Scientist: An exposed phenylalanine sits amid this site on a DUF5615 domain-containing protein from Acidimicrobiaceae. Our binder is an antibody Fv, with heavy (HC) and light (LC) chains each numbered sequentially.

Target: MKLLLDENLSRRMLGILEPYFPESSHVSFVGLEGAKDTEIWSFAGESNFVIVTRDSDFSELAALHGPPPKVIVLQISNCRWRDMASPIIKKHSNHSGPSTT

Starting Fv: VH: EVQLQESGPSLVKPSQTLSLTCSVTGDSVTRNLWSWIRKFPGNKLEYMGYINFLGRTAYHPSLKSRISITRDTSKNQYYLQLNSVTTEDTATYYCARGYGTYWGQGTSVTVSS VL: DIVLTQSPATLSVTPGDSVSLSCRASQSVEIALHWYQQKSHESPRLLIKYATNLNSGIPSRFSGSGSGTDFTLSINSVETEDFGMYFCQQFYTKISTFGGGTKLEIK

Predicted structure:
């Protein structure tokens, strides 16, 4: 599973996340900075990314269209970028295995 | 596996247009960001620009008036045009996936009378 | 433009030596820095992603460290196949820049 970080998440998180989720990226590194949510959705679905975000707008797209792509919504208060990576790694460990798609 | 291969002329005269093709296999030019990079004599690398999956481009400011990057999704190819070349454009030209996760083998271009 | 300054320009070593190559950015690039090896007549080979992450298929004797403006590529016990050019690249800005390179050569 590879992650695409939305623009409201720190690029620095990739240093921690990428070894656990190889080929993960950030919207700014794929030319999607400032792109519409529908454009990010289409890219992630076609390119087999899981979207990671802090807002609910992708949840509406997921409800309307269904996966792919999957969406991880972080519902934590503003904290340092290092502290945001741990919940994502824990959530992956708890849902281990591709059969849970 | 992702593979990229550059093709085009090895010799171009000053004031002409350099046109290069990158052929992509193992991925689609409609996915990701696709770059052109060149290496001058003396081992200096220059990032020239990209075309992304939406077909949007970004170019090096010094090249912006004479560069064009385009694609043909049906052929799974993307292209470099560099207008009004001078001897200073003599370089090895590479296509690359993303900012450099995979590179083509490079094509040597000489600009000379 | 973000300028990347690599030092030293040339590093002469004997196989088995451990070495460190420096890349310094004129302003912070966070972790948006890659390291490449380029041997004669070959394309650049991605060694290190995001300043610290070893690329798949790259020997574990290579490692990267640093963030912001100061970055280091380390090679523990240089092997004969490691001689060649090494480049850093920042992609923090839309238009990426490369360092001038370090030549690793046999003493």
């Amino acid at each position: 599973m590879k992650l695409l970080l939305d623009e409201n998440l720190s690029r620095r998180m990739l240093g921690i996340l990428e070894p656990y989720f190889p080929e993960s990226s950030h919207v700014s590194f794929v030319g999607l900075e400032g792109a519409k949510d529908t454009e990010i959705w289409s890219f992630a679905g076609e390119s087999n990314f899981v979207i990671v975000t802090r807002d609910s707008d992708f949840s509406e797209l997921a409800a309307l269209h269904g996966p792919p792509p999957k969406v991880i919504v972080l519902q934590i208060s503003n904290c340092r970028w290092r502290d945001m990576a741990s919940p994502i790694i824990k959530k992956h460990s708890n849902h281990s295995g591709p059969s849970t798609t | 596996e992702v593979q990229l291969q550059e093709s085009g002329p090895s010799l171009v005269k000053p004031s002409q247009t350099l046109s290069l093709t990158c052929s992509v296999t193992g991925d689609s030019v409609t996915r990701n960001l696709w770059s052109w990079i060149r290496k001058f004599p003396g081992n200096k690398l220059e990032y020239m620009g990209y075309i992304n999956f939406l077909g949007r481009t970004a170019y090096h400011p010094s090249l912006k008036s004479r560069i064009s990057i385009t694609r043909d999704t049906s052929k799974n190819q993307y292209y470099l045009q560099l207008n009004s070349v001078t001897t200073e454009d003599t370089a090895t030209y590479y296509c690359a996936r993303g900012y450099g996760t995979y590179w083509g083998q490079g094509t040597s271009v000489t600009v000379s009378s | 433009d973000i300028v990347l300054t690599q030092s030293p320009a040339t590093l002469s070593v004997t196989p088995g030596d451990s070495v460190s190559l420096s890349c310094r950015a004129s302003q912070s690039v966070e972790i948006a820095l890659h390291w490449y090896q380029q041997k004669s007549h070959e394309s650049p080979r991605l060694l290190i992603k995001y300043a610290t992450n070893l690329n798949s298929g790259i020997p574990s004797r290579f490692s990267g460290s640093g963030s912001g403006t100061d970055f280091t590529l380390s090679i523990n016990s240089v092997e004969t196949e490691d001689f060649g050019m090494y480049f850093c690249q920042q992609f923090y800005t839309k238009i990426s820049t490369f360092g001038g390179g370090t030549k690793l050569e046999i003493k």

What surrounds that ring?

Colleague: It is target F29, met by HC Y99 and LC A32, Y50 and F91. The LC also reaches target R11 and E18, while the HC covers V30, G31, L32 and F43. All structures here, and all verdicts on whether binding rises, falls or holds, are computed rather than measured.

Scientist: With the starting Fv as the template, what does HC Y99→V + LC F91→E do? Both original rings rest on target F29.

Colleague: The pair is predicted to impair binding severely, and no reliable pose emerges. Shrinking one ring and replacing the other with a charge probably strips F29 of its nonpolar cover, though the blame cannot be divided.

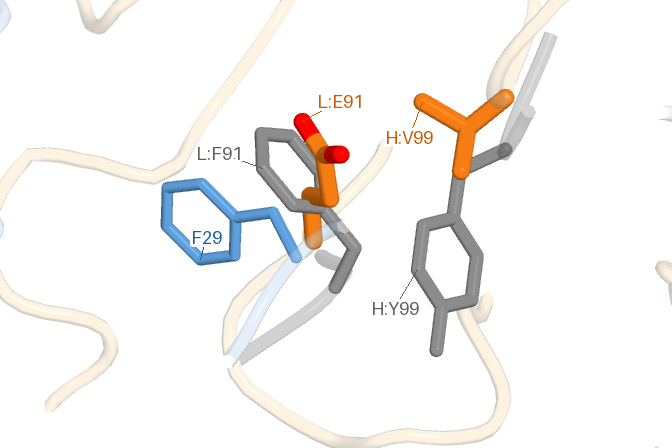
HC Y99→V + LC F91→E beside target F29, with old side chains gray, new ones orange and target residues blue. These views use one predicted model apiece and draw its polar contacts as dashes; the text goes by what most predictions agree on, which may be fewer bonds.

Scientist: What about LC Y92→M? The tyrosine only grazes target R11.

Colleague: That is predicted to improve binding, so this mutant becomes the template. Methionine packs against R11, perhaps because its flexible chain can follow the arginine's hydrocarbon stem.

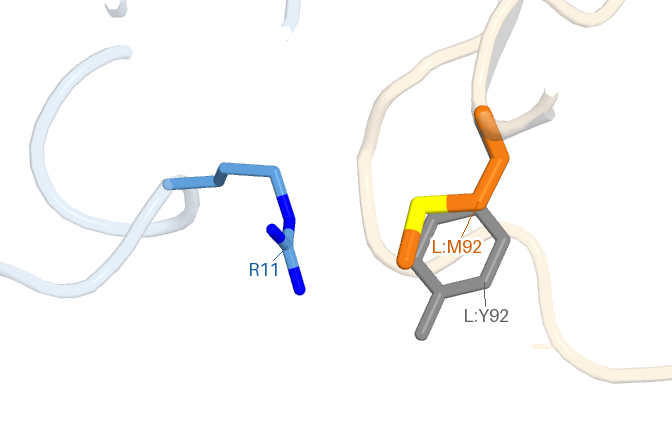
LC Y92→M next to target R11.

Scientist: Take HC L33→I + LC N53→W. The leucine touches target V30, and the asparagine hydrogen-bonds to the backbone of target G15 and lies against P19.

Colleague: Predicted binding is badly impaired, with no trustworthy pose. Tryptophan may be too bulky against that helix, or isoleucine's earlier branch may fit V30 poorly. Either could be responsible.

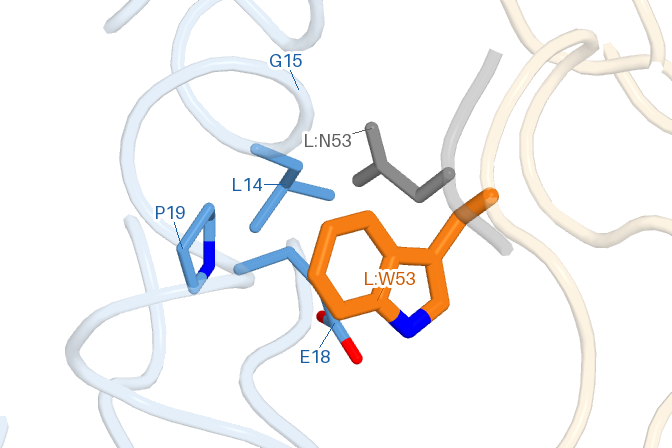
LC N53→W near target L14, G15, E18 and P19.

Scientist: And LC F91→M alone, at one of the rings on target F29?

Colleague: It is predicted to impair binding. Methionine still reaches F29, so being nonpolar seems insufficient. A flat, rigid ring probably matches the target's ring better.

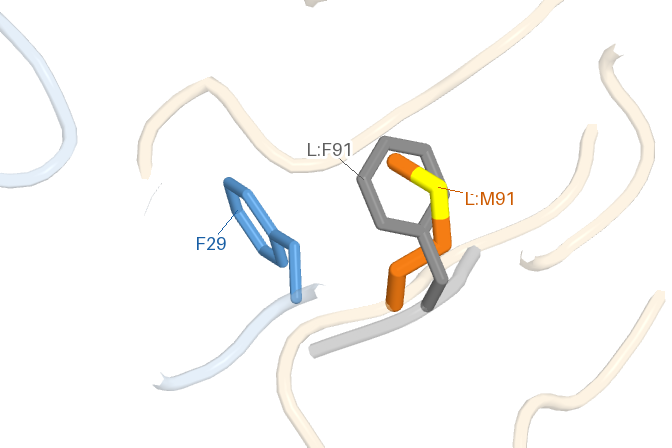
LC F91→M beside target F29.

Scientist: HC G98 has no consistent contact with the target. How does G98→N fare?

Colleague: Predicted binding is essentially unchanged, and the template stays. Asparagine finds no lasting partner either, although HC L54 gains contact with target L32.

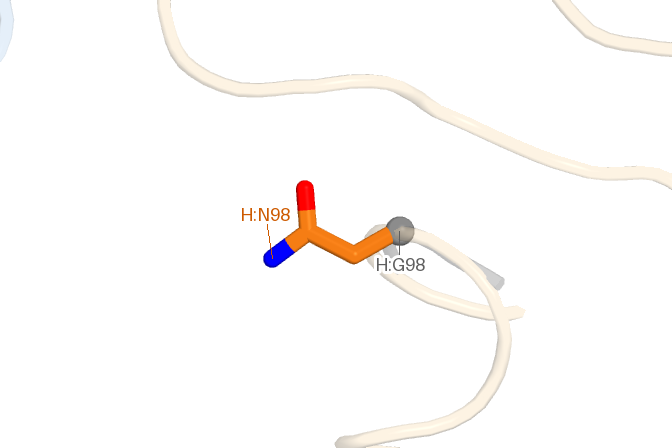
HC G98→N, with no target residue close enough to draw.

Scientist: HC N32 just brushes target V30 and F43. What happens with N32→Y?

Colleague: The prediction stays about level, so tyrosine is not kept. It hydrogen-bonds to target K2 and leans on F49, but these new contacts bring no evident net gain.

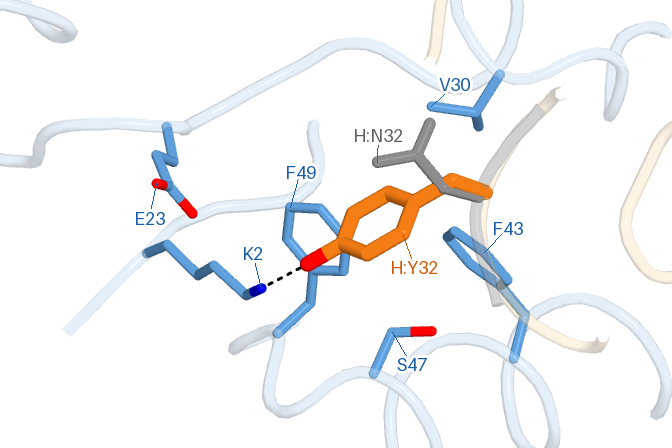
HC N32→Y among target K2, E23, V30, F43, S47 and F49.

Scientist: Consider HC F53→L + LC E30→H. The phenylalanine lies on target L32 and F43, and the glutamate forms a salt bridge with target R11.

Colleague: Together they are predicted to impair binding sharply. Leucine keeps the same partners, while histidine rests on target R12 and the salt bridge is gone. Added contacts from HC N52 and L54 do not compensate. Losing the charge pair is a plausible cause, but the smaller side chain at HC 53 may also matter.

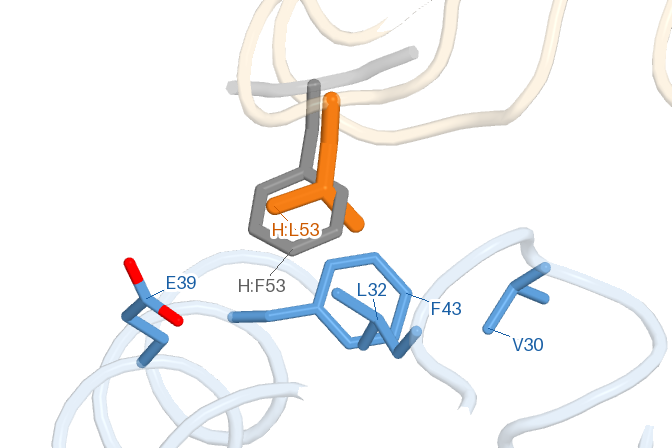
HC F53→L near target V30, L32, E39 and F43.

Scientist: What of HC N32→D + LC M92→Y? The asparagine skims target V30 and F43, and the methionine packs on target R11.

Colleague: This combination is predicted to improve binding and becomes the template. Aspartate still only skims its neighbors, and the restored tyrosine now packs on R11. HC Y50 gains contact with target G31, and HC L54 with L32, while HC R97 sits near the like-charged target K2.

The mutant differs from the starting Fv only by HC N32→D, which points to the aspartate as useful. Its own contacts do not explain why, though it might settle the loop or offset nearby positive charge.

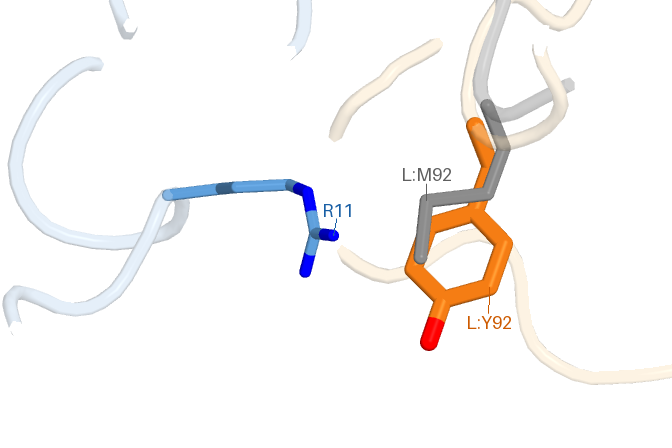
LC M92→Y next to target R11.

Scientist: How about HC L33→K + LC E30→Y? The leucine meets target V30, while the glutamate pairs with target R11 and touches R12.

Colleague: A large impairment of binding is predicted, and the pose becomes uncertain. Lysine brings a charge to a nonpolar contact, and tyrosine cannot form the salt bridge. Both look costly, but neither is tested alone.

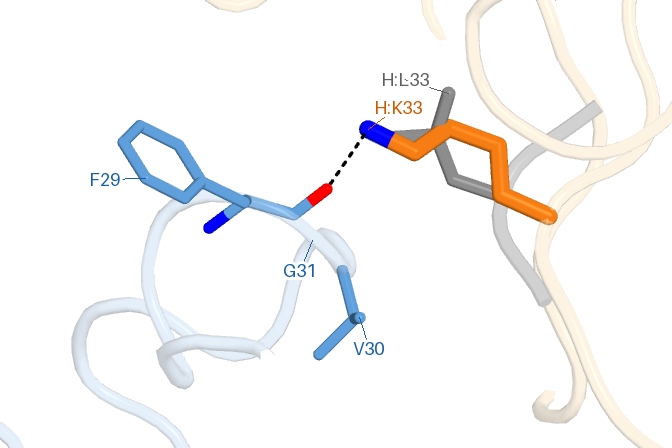
HC L33→K near target F29, V30 and G31.

Scientist: HC L54 lies against target L32 and E39. What does L54→Y give?

Colleague: It leaves predicted binding much as it is, and the template keeps leucine. Tyrosine holds both contacts and adds a hydrogen bond to the E39 backbone. The position seems to have room for a ring without rewarding it.

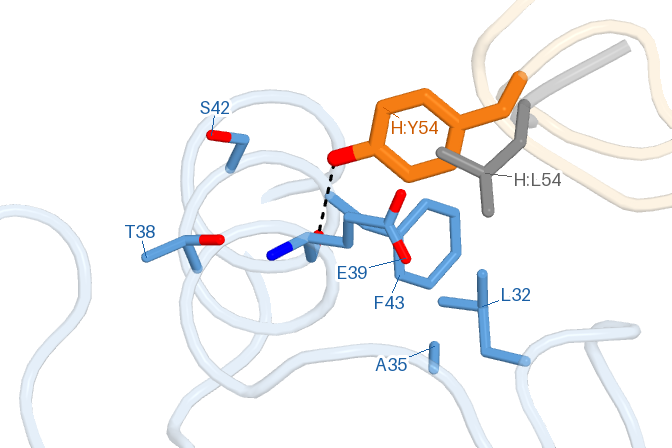
HC L54→Y among target L32, A35, T38, E39, S42 and F43.

Scientist: And HC N52→Y? The asparagine nestles against target G31 and hydrogen-bonds to its backbone.

Colleague: That mutation is predicted to impair binding greatly. Tyrosine still bonds to G31 and reaches target L32, but HC Y50 loses G31, and HC L54 loses L32 and E39. New links appear from HC R97 to target E23 and from LC Y50 to the backbone of target S24. I infer that the ring is too large for this close approach and shifts the whole interface.

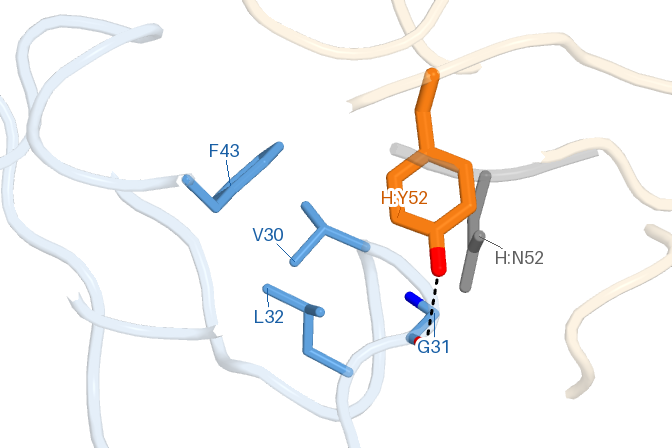
HC N52→Y near target V30, G31, L32 and F43.

Scientist: HC R31 hydrogen-bonds to the backbone of target E46 and rests on S47. What follows from R31→S?

Colleague: Binding is predicted to improve, and serine enters the template. It only lightly touches target F43, S47 and F49, so contacts alone do not account for the gain. Perhaps the long, charged arginine costs more to hold in place than its hydrogen bond returns.

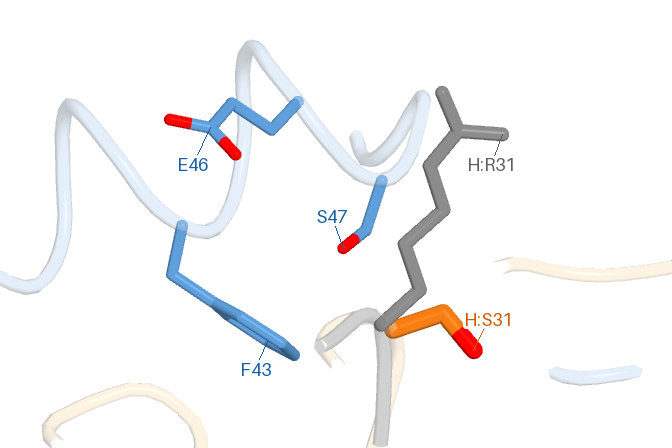
HC R31→S beside target F43, E46 and S47.

Scientist: Next door, HC T30 makes glancing contact with target F43, E46 and S47. What about T30→V?

Colleague: Predicted binding holds steady, so threonine stays. Valine grazes F43 and S47, and the HC S31 backbone gains a hydrogen bond to S47. The threonine hydroxyl appears to matter little.

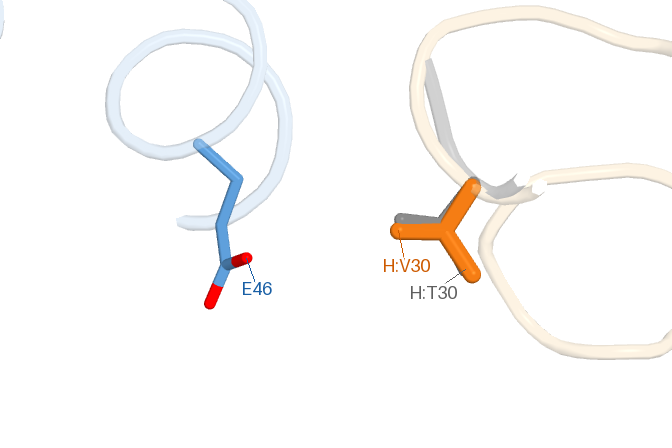
HC T30→V near target E46.

Scientist: LC Y50 spans target L14, E18 and F29. How does Y50→R do?

Colleague: It is predicted to impair binding heavily, leaving no dependable pose. Arginine could in principle pair with E18, but LC K49 already does. The tyrosine's broad ring is probably needed to cover L14 and F29.

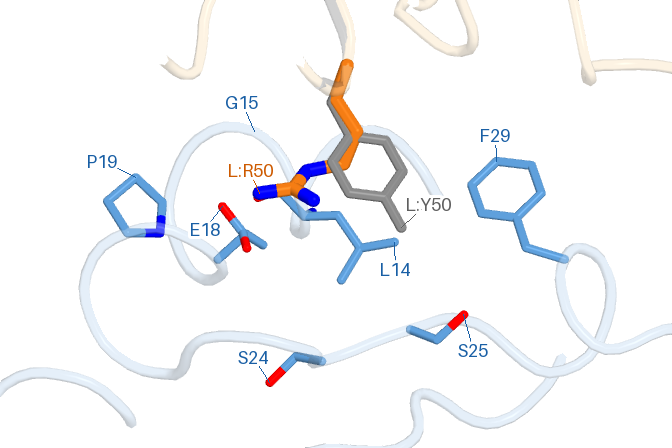
LC Y50→R laid onto the template's pose, among target L14, G15, E18, P19, S24, S25 and F29.

Scientist: In this template, HC F53 lies along target S42, F43 and E46. What does F53→N do?

Colleague: The prediction is impaired binding. Asparagine retains only F43, and HC N52 no longer packs on target G31. A small polar group likely covers too little of this helix face.

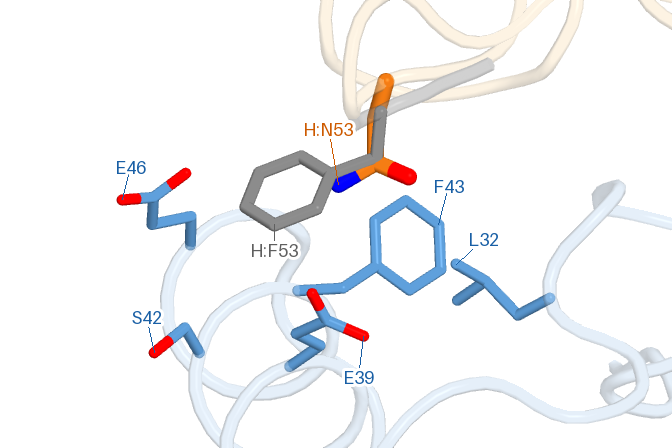
HC F53→N near target L32, E39, S42, F43 and E46.

Scientist: Which design comes out best overall?

Colleague: The one carrying HC R31→S + N32→D, with the LC back at its starting sequence. It is predicted to improve binding greatly over the start, and its modelled interface is confident.

Final Fv: VH: EVQLQESGPSLVKPSQTLSLTCSVTGDSVTSDLWSWIRKFPGNKLEYMGYINFLGRTAYHPSLKSRISITRDTSKNQYYLQLNSVTTEDTATYYCARGYGTYWGQGTSVTVSS VL: DIVLTQSPATLSVTPGDSVSLSCRASQSVEIALHWYQQKSHESPRLLIKYATNLNSGIPSRFSGSGSGTDFTLSINSVETEDFGMYFCQQFYTKISTFGGGTKLEIK

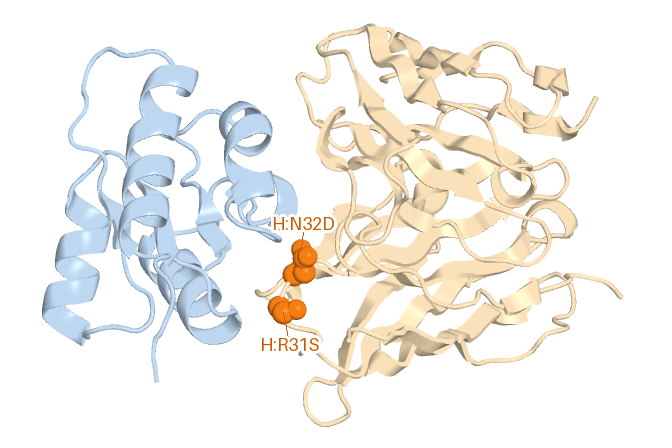
The whole final complex, with the target pale blue, the binder pale orange and side chains that differ from the start as orange spheres.

Scientist: So what does this target want from a binder?

Colleague: The predictions favor aromatic rings around target F29, at LC 50 and 91, and another at HC 53 against target F43. They favor a compact asparagine at HC 52 against the target G31 backbone, with serine at HC 31 and aspartate at HC 32. HC Y99 on target F29, HC L33 on V30, LC E30 paired with R11 and LC N53 by G15 and E18 also look worth keeping, though each is changed only alongside another mutation.

HC 30, 54 and 98 tolerate the replacements tried. Avoid bulk at HC 52, charged or flexible substitutes for the rings around F29, and a small polar group at HC 53. An extra hydrogen bond alone does not reliably improve predicted binding here, so preserve the close fit first.